# A nanobody against a Methylobacterium oryzae protein

The surface this nanobody covers runs from the acidic end of a helix, across a loop rich in small and nonpolar residues, to a second helical stretch with charged residues. It belongs to a protein of unassigned function from Methylobacterium oryzae, possibly just one domain of it. All structures and binding effects here are computed rather than measured, and may be mistaken.

Target: MEFWDRVMQEIFEIIPAGGALTPAEILPELRGVTIRGATLHKEPLNLATLKKKMDVRVSHNRYFEPRDEGRYARKVG

Starting nanobody: QVQLQESGGGLVQAGGSLRLSCAGSGRTSGIISMAWFRQAPGKEREFVSSILAKSGAAVYRDSVKGRFTIARDNAANAVYLQMNSLKPEDTAVYYCAANARFRVDYYWGQGTQVTVSS

A model of the two together, with the target as the first chain:
């Protein structure tokens, strides 16, 4: 599994099934190895880059579905 | 393995309150969050609330915001759901659940019945 797919899978697991979270709620829950790995890939994770990476997946119907108030839910199916 | 035991369910009049408890035992590493789900007869199990392990942030289904409060006691390895202003539509079996890293499914308790009469 490619690094960014591992990150998206981690975020998917962080989001409660049937619930939704904002990037600001997700970011603190990421593992230290994930944060360091993003920096080593020259794309350090902050709120803006996290949202950008998640929105790319949303646009391809992968991992997440958008919700109100900037929240993201797990994509079912 | 994680084992979860719910308690505190019962029969209560509309407008009343109940406090559910969930005692956890076993694995404590890799737990992302603890949660409550509920299932009414003939309906799918639905998310109620979750509390994130690292930040302690609480998340609620919209229909229970302001009425339900989730809290965690790390020393007791327990999670609680305070349910206020209960309505008949809150009637369901309530399940405690643990979300662990590298699992597709949650660990589940056996459930506790909550019945809200009008």
């Amino acid at each position: 599994m490619e690094f960014w797919d591992r990150v998206m899978q981690e975020i998917f697991e962080i989001i409660p099934a049937g619930g939704a979270l904002t990037p600001a709620e997700i970011l603190p829950e990421l593992r230290g190895v994930t944060i360091r790995g993003a920096t080593l890939h020259k794309e350090p994770l902050n709120l803006a880059t996290l949202k950008k990476k998640m929105d790319v997946r949303v646009s391809h119907n992968r991992y997440f579905e958008p919700r109100d108030e900037g929240r993201y839910a797990r994509k079912v199916g | 393995q994680v084992q979860l035991q719910e308690s505190g369910g019962g029969l209560v009049q509309a407008g009343g309150s109940l406090r559910l408890s969930c005692a956890g035992s076993g694995r404590t590493s890799g737990i992302i969050s603890m949660a409550w789900f509920r299932q009414a007869p003939g309906k799918e199990r639905e998310f109620v609330s979750s509390i994130l392990a690292k930040s302690g942030a609480a998340v609620y289904r919209d229909s229970v915001k302001g009425r339900f409060t989730i809290a965690r006691d790390n020393a007791a390895n327990a999670v609680y759901l305070q349910m206020n202003s209960l309505k008949p539509e809150d009637t369901a079996v309530y399940y405690c659940a643990a979300n662990a890293r590298f699992r597709v499914d949650y660990y589940w308790g056996q459930g506790t019945q909550v019945t809200v009469s009008s």

Numbering is sequential along each chain, not an antibody scheme. Each trial makes one mutation in the parent sequence, the best nanobody so far.

## Phenylalanine 102 to glycine

What happens when this CDR3 residue loses its side chain?

Prediction: Binding is essentially unchanged, and the parent sequence stays. Phe102 only grazes target Glu13 and Arg31, while glycine makes a backbone hydrogen bond to Glu13. The ring seems to contribute little.

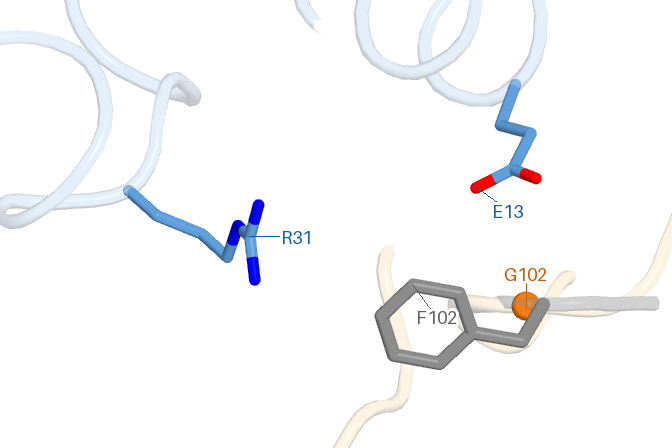
Phenylalanine 102 (gray) to glycine (orange), with target Glu13 and Arg31 (blue). Dashes in these pictures mark polar contacts in a single prediction; the text goes by what most predictions agree on, which may be fewer bonds.

## Asparagine 99 to glutamine

What does a longer amide do in CDR3?

Prediction: The variant is expected to be a stronger binder and becomes the parent sequence. Asn99 hydrogen-bonds to the backbone of target Glu13; Gln99 instead packs against Glu13 and hydrogen-bonds to target Arg74, so extra reach may help. Elsewhere, binder Phe102 gains a backbone hydrogen bond to Glu13, and binder Lys54 loses its bond to the target's Pro28 backbone.

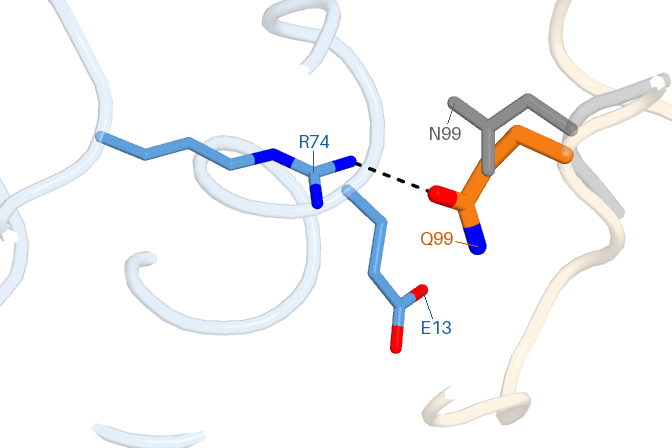
Asparagine 99 to glutamine, with target Glu13 and Arg74.

## Glutamine 99 to lysine

How does a positive charge fare here?

Prediction: It ranks about level, so glutamine stays. Lysine still lies against target Glu13 but trades the Arg74 hydrogen bond for a like-charge approach. Packing on Glu13, which both long side chains share, may matter more than that bond.

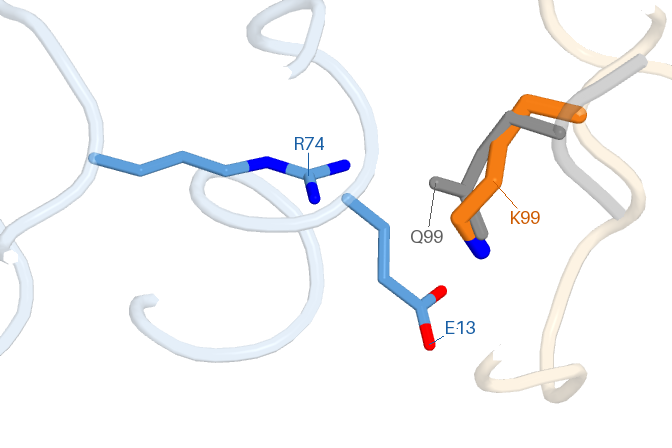
Glutamine 99 to lysine, with target Glu13 and Arg74.

## Valine 59 to leucine

What does an extra carbon do at this CDR2 position?

Prediction: Binding is reduced, and valine stays. Val59 rests on target Leu21, whereas leucine shifts to Pro16 and Gly19. Binder Leu52 also loses Leu21, suggesting a disturbed hydrophobic fit.

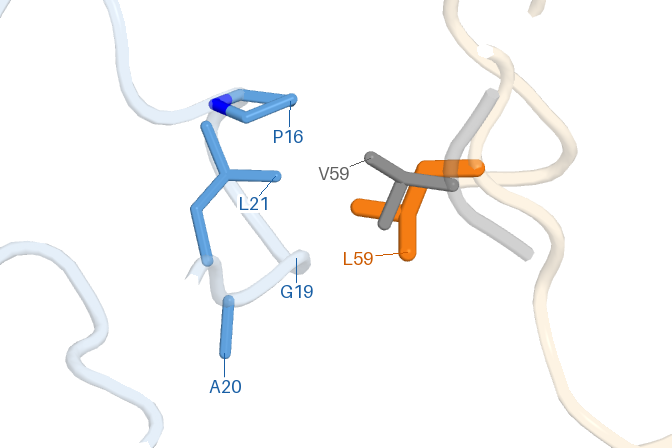
Valine 59 to leucine, with target Pro16, Gly19 and Leu21.

## Arginine 101 to asparagine

What if this CDR3 residue becomes short and neutral?

Prediction: The variant ranks far lower and is dropped. Arg101 packs against target Arg31 despite their like charges; with asparagine, no reliable complex emerges. Arginine's reach may matter, as may its charge, which pairs with target Glu10 in the starting design.

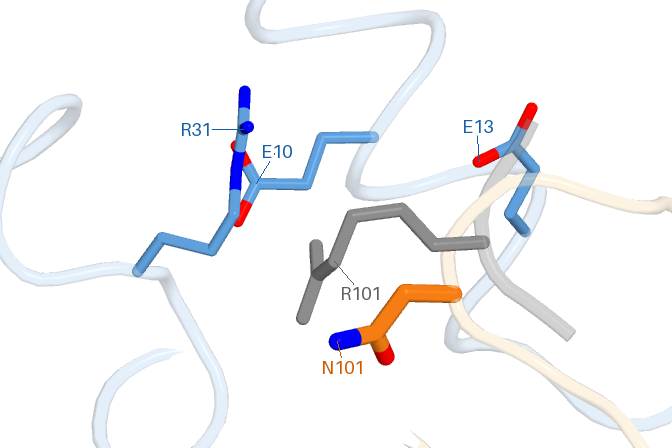
Arginine 101 to asparagine, with target Glu10, Glu13 and Arg31.

## Valine 59 to methionine

How does a long, flexible side chain compare?

Prediction: Methionine is expected to make a much weaker binder, so valine remains. It keeps target Leu21 and adds Pro16, Gly19 and Ala20, while binder Lys54 regains its Pro28 bond. These added contacts do not explain the decline, though leucine also reaches toward that loop.

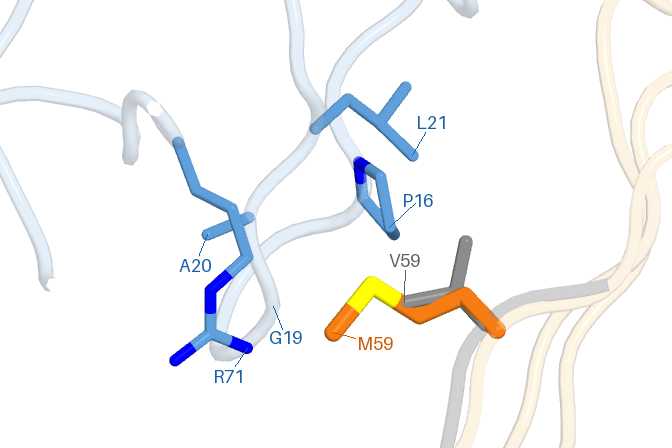
Valine 59 to methionine, with target Pro16, Gly19, Ala20 and Leu21.

## Tyrosine 106 to leucine

What follows when this CDR3 aromatic turns aliphatic?

Prediction: Binding is severely impaired, and tyrosine is kept. Tyr106 packs on target Ala17 and hydrogen-bonds to its backbone, while the leucine variant has no dependable placement. Ring and hydroxyl vanish together, so either could be responsible.

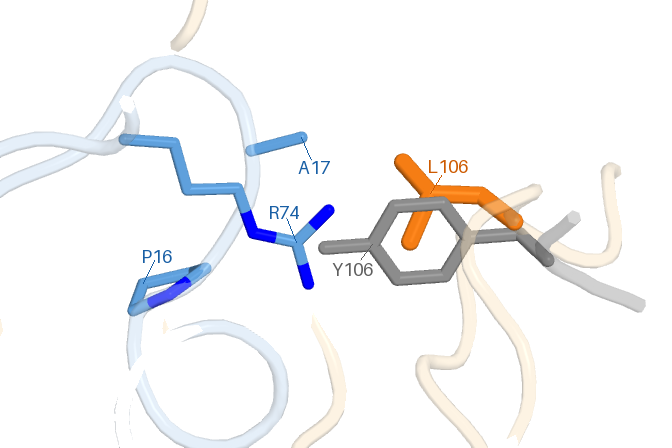
Tyrosine 106 to leucine, with target Pro16, Ala17 and Arg74.

## Serine 55 to proline

How does CDR2 respond to a rigid residue?

Prediction: The variant ranks far lower and is discarded. Ser55 hydrogen-bonds to target Glu29 through both backbone and side chain. Proline has neither an amide hydrogen nor a hydroxyl, which may be why its binding mode is uncertain.

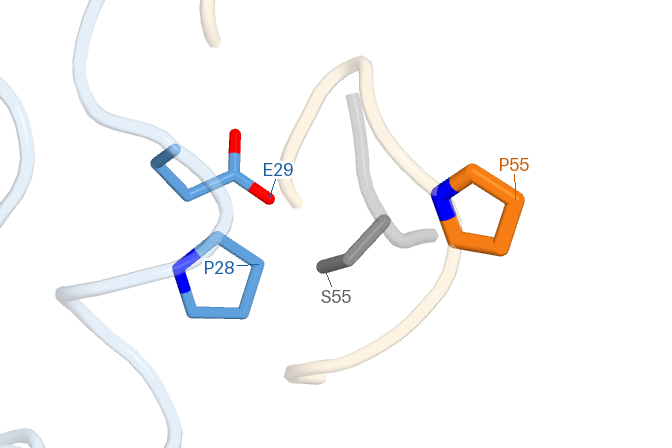
Serine 55 to proline, laid onto the earlier design's pose, with target Pro28 and Glu29.

## Serine 55 to aspartate

And a small acid at the same position?

Prediction: Binding is sharply reduced, with no credible pose, so serine stays. A carboxylate replaces the hydroxyl that bonds to target Glu29, and the two acids probably repel.

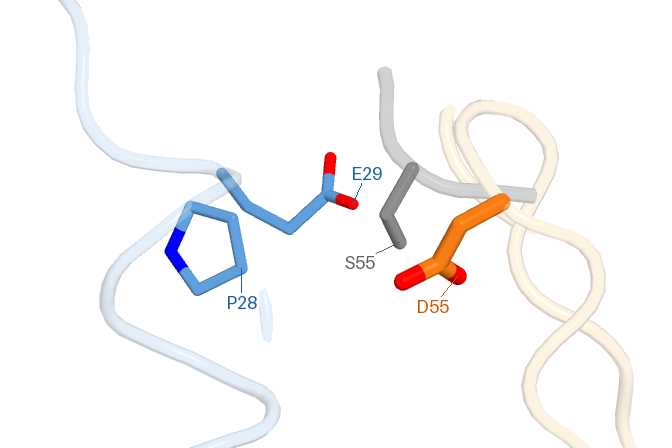
Serine 55 to aspartate, with target Pro28 and Glu29.

## Serine 55 to asparagine

What about a neutral amide?

Prediction: Asparagine is expected to give a far weaker binder and is not kept. It retains the bonds to target Glu29, packs against it and bonds to the Pro28 backbone, although binder Leu52 loses target Leu21. The contacts offer no clear explanation, but charge cannot be this position's only constraint.

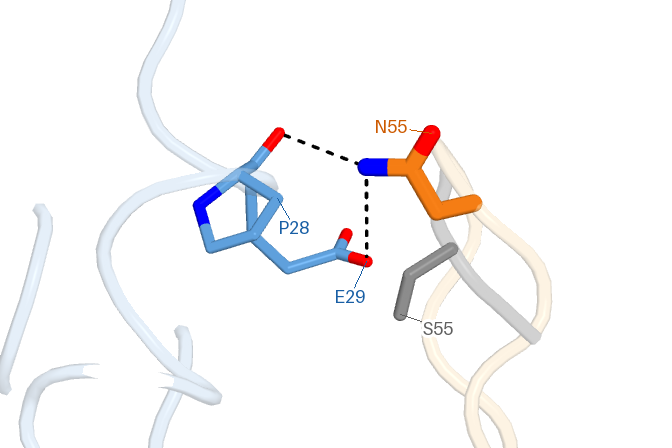
Serine 55 to asparagine, with target Pro28 and Glu29.

## Leucine 52 to tyrosine

What does an aromatic ring do here in CDR2?

Prediction: Binding is improved, and Tyr52 enters the parent sequence. Leucine packs on target Leu21 and Glu29. Tyrosine keeps Glu29, packs on Ile14 and hydrogen-bonds to the Ile14 backbone, plausibly anchoring the loop.

Its neighbors adjust: binder Lys54 recovers its Pro28 bond, Ser50 leaves target Pro16, and Lys54 and Ser55 lose their backbone bonds to Glu29.

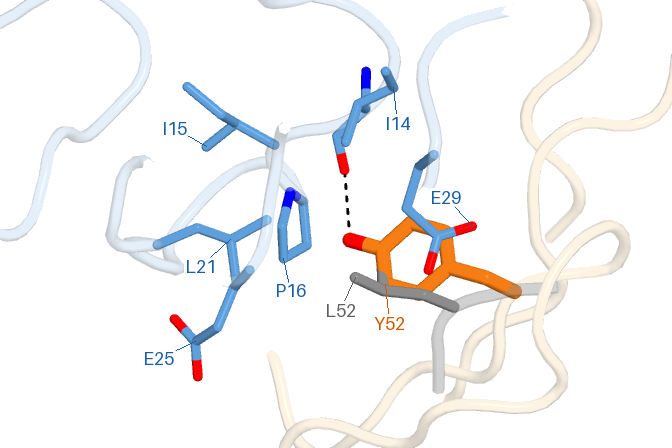
Leucine 52 to tyrosine, with target Ile14, Leu21 and Glu29.

## Alanine 57 to leucine

What comes of more bulk at this CDR2 position?

Prediction: The ranking hardly moves, so alanine stays. Ala57 just brushes target Glu29, while leucine packs on Glu25. Binder Arg101 also bonds to the Glu29 backbone and Phe102 packs on target Arg31, without evident benefit.

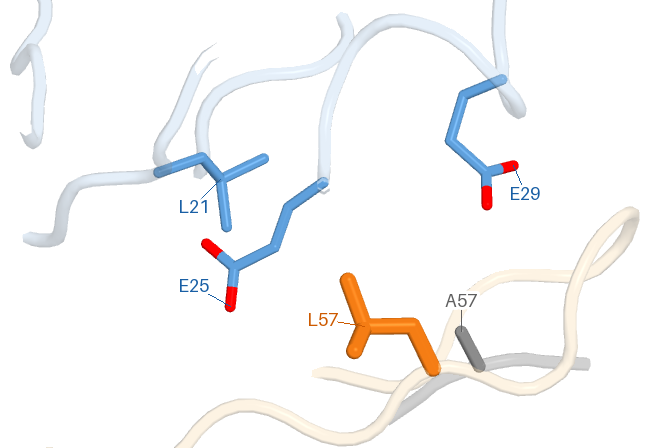
Alanine 57 to leucine, with target Leu21, Glu25 and Glu29.

## Arginine 103 to histidine

How does a shorter, mostly neutral residue fare here in CDR3?

Prediction: Binding is about the same, and arginine remains. Both residues only skim target Glu13, so there seems little to lose.

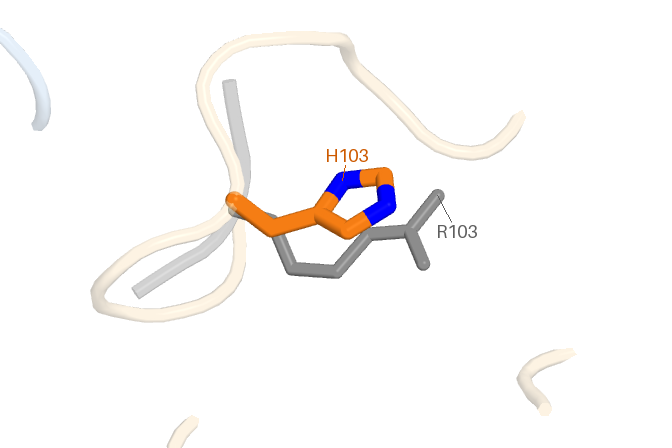
Arginine 103 to histidine, with no target residue close enough to draw.

## Valine 59 to isoleucine

What if the extra carbon comes with valine's branching?

Prediction: Isoleucine ranks alongside valine, which stays. It keeps target Leu21 and adds Glu25, without leaning on Pro16 and Gly19 as leucine and methionine do. Branching next to the backbone may suit this site, though the parent sequence has changed since those trials.

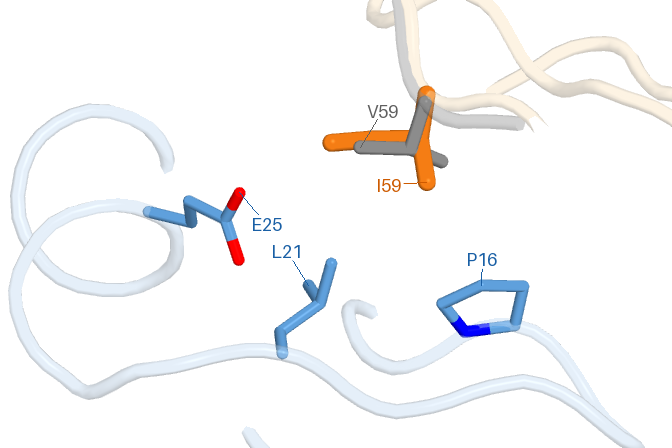
Valine 59 to isoleucine, with target Pro16, Leu21 and Glu25.

## Arginine 103 to lysine

And swapping one positive residue for another?

Prediction: Binding is effectively unchanged, as is the parent sequence. Lysine, like arginine, scarcely reaches target Glu13, consistent with a peripheral position.

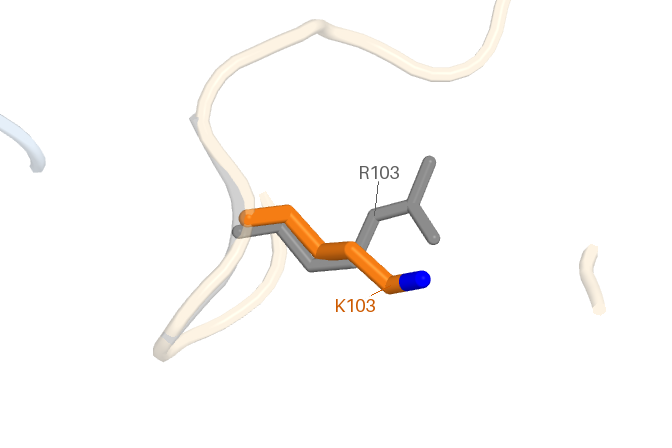
Arginine 103 to lysine, with no target residue near enough to show.

## Serine 55 to threonine

What does an added methyl group do?

Prediction: The variant is expected to be a stronger binder and is carried forward. Threonine preserves serine's hydrogen bond to target Glu29 and adds packing on Pro28 and Glu29. Asparagine also bonds and packs here, so the advantage probably lies in doing so with a compact, hydroxyl-bearing side chain.

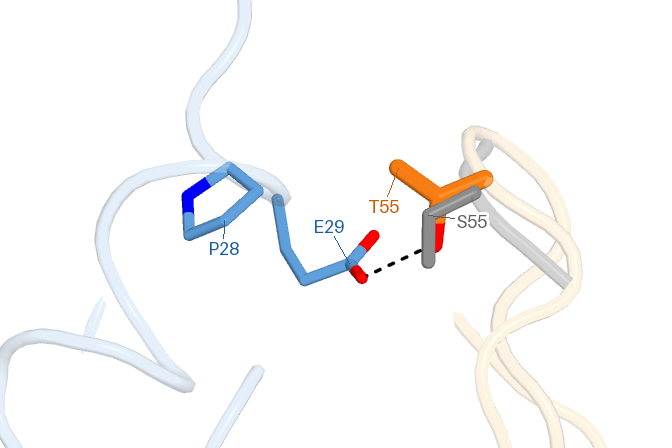
Serine 55 to threonine, with target Pro28 and Glu29.

## Phenylalanine 102 to leucine

How does an aliphatic side chain compare with this ring?

Prediction: The two rank about equally, and phenylalanine stays. Both hydrogen-bond to target Glu13 through the backbone, as glycine does, so side-chain identity seems secondary.

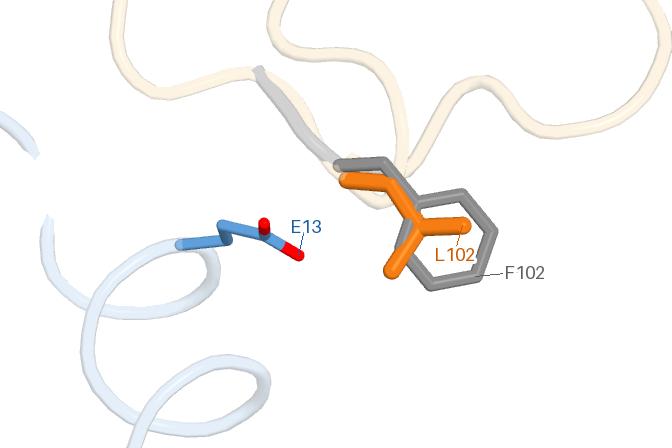
Phenylalanine 102 to leucine, with target Glu13.

## Tyrosine 52 to lysine

What happens with a flexible, positive residue here?

Prediction: Lysine greatly impairs binding, leaving no trustworthy pose, and is set aside. Tyr52 packs on target Ile14 and Glu29 and bonds to the Ile14 backbone. Although Glu29 is acidic, the site probably needs the nonpolar bulk that tyrosine and leucine offer.

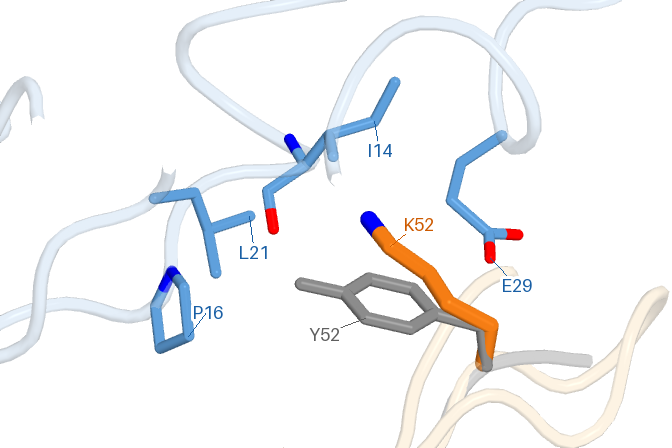
Tyrosine 52 to lysine, laid onto the earlier design's pose, with target Ile14, Leu21 and Glu29.

## The final design

The best design combines asparagine 99 to glutamine, leucine 52 to tyrosine and serine 55 to threonine. It ranks far above the start, and its interface is confidently predicted.

Final nanobody: QVQLQESGGGLVQAGGSLRLSCAGSGRTSGIISMAWFRQAPGKEREFVSSIYAKTGAAVYRDSVKGRFTIARDNAANAVYLQMNSLKPEDTAVYYCAAQARFRVDYYWGQGTQVTVSS

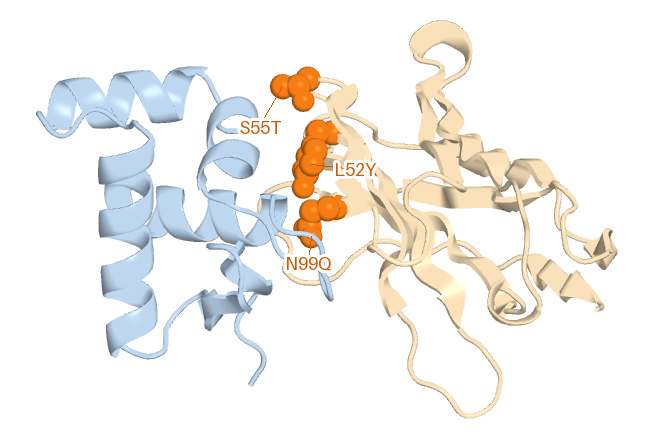
The final complex, with the target pale blue, the binder pale orange and the changed side chains as orange spheres.

## What this target wants

In the binder's CDR2, the predictions favor tyrosine at 52 against target Ile14, a small hydroxyl residue at 55 beside Glu29, preferably threonine, and valine or isoleucine at 59 on Leu21. In CDR3, they favor a long side chain at 99 against target Glu13, arginine at 101 by Glu10 and Arg31, and tyrosine at 106 on Ala17.

Binder Ile32, Phe37, Phe47 and Lys54 also contact the target but are untested, while positions 57, 102 and 103 tolerate the changes tried. The predictions argue against lysine at 52, proline, aspartate or asparagine at 55, leucine or methionine at 59, asparagine at 101 and leucine at 106. Extra contacts alone do not assure better predicted binding.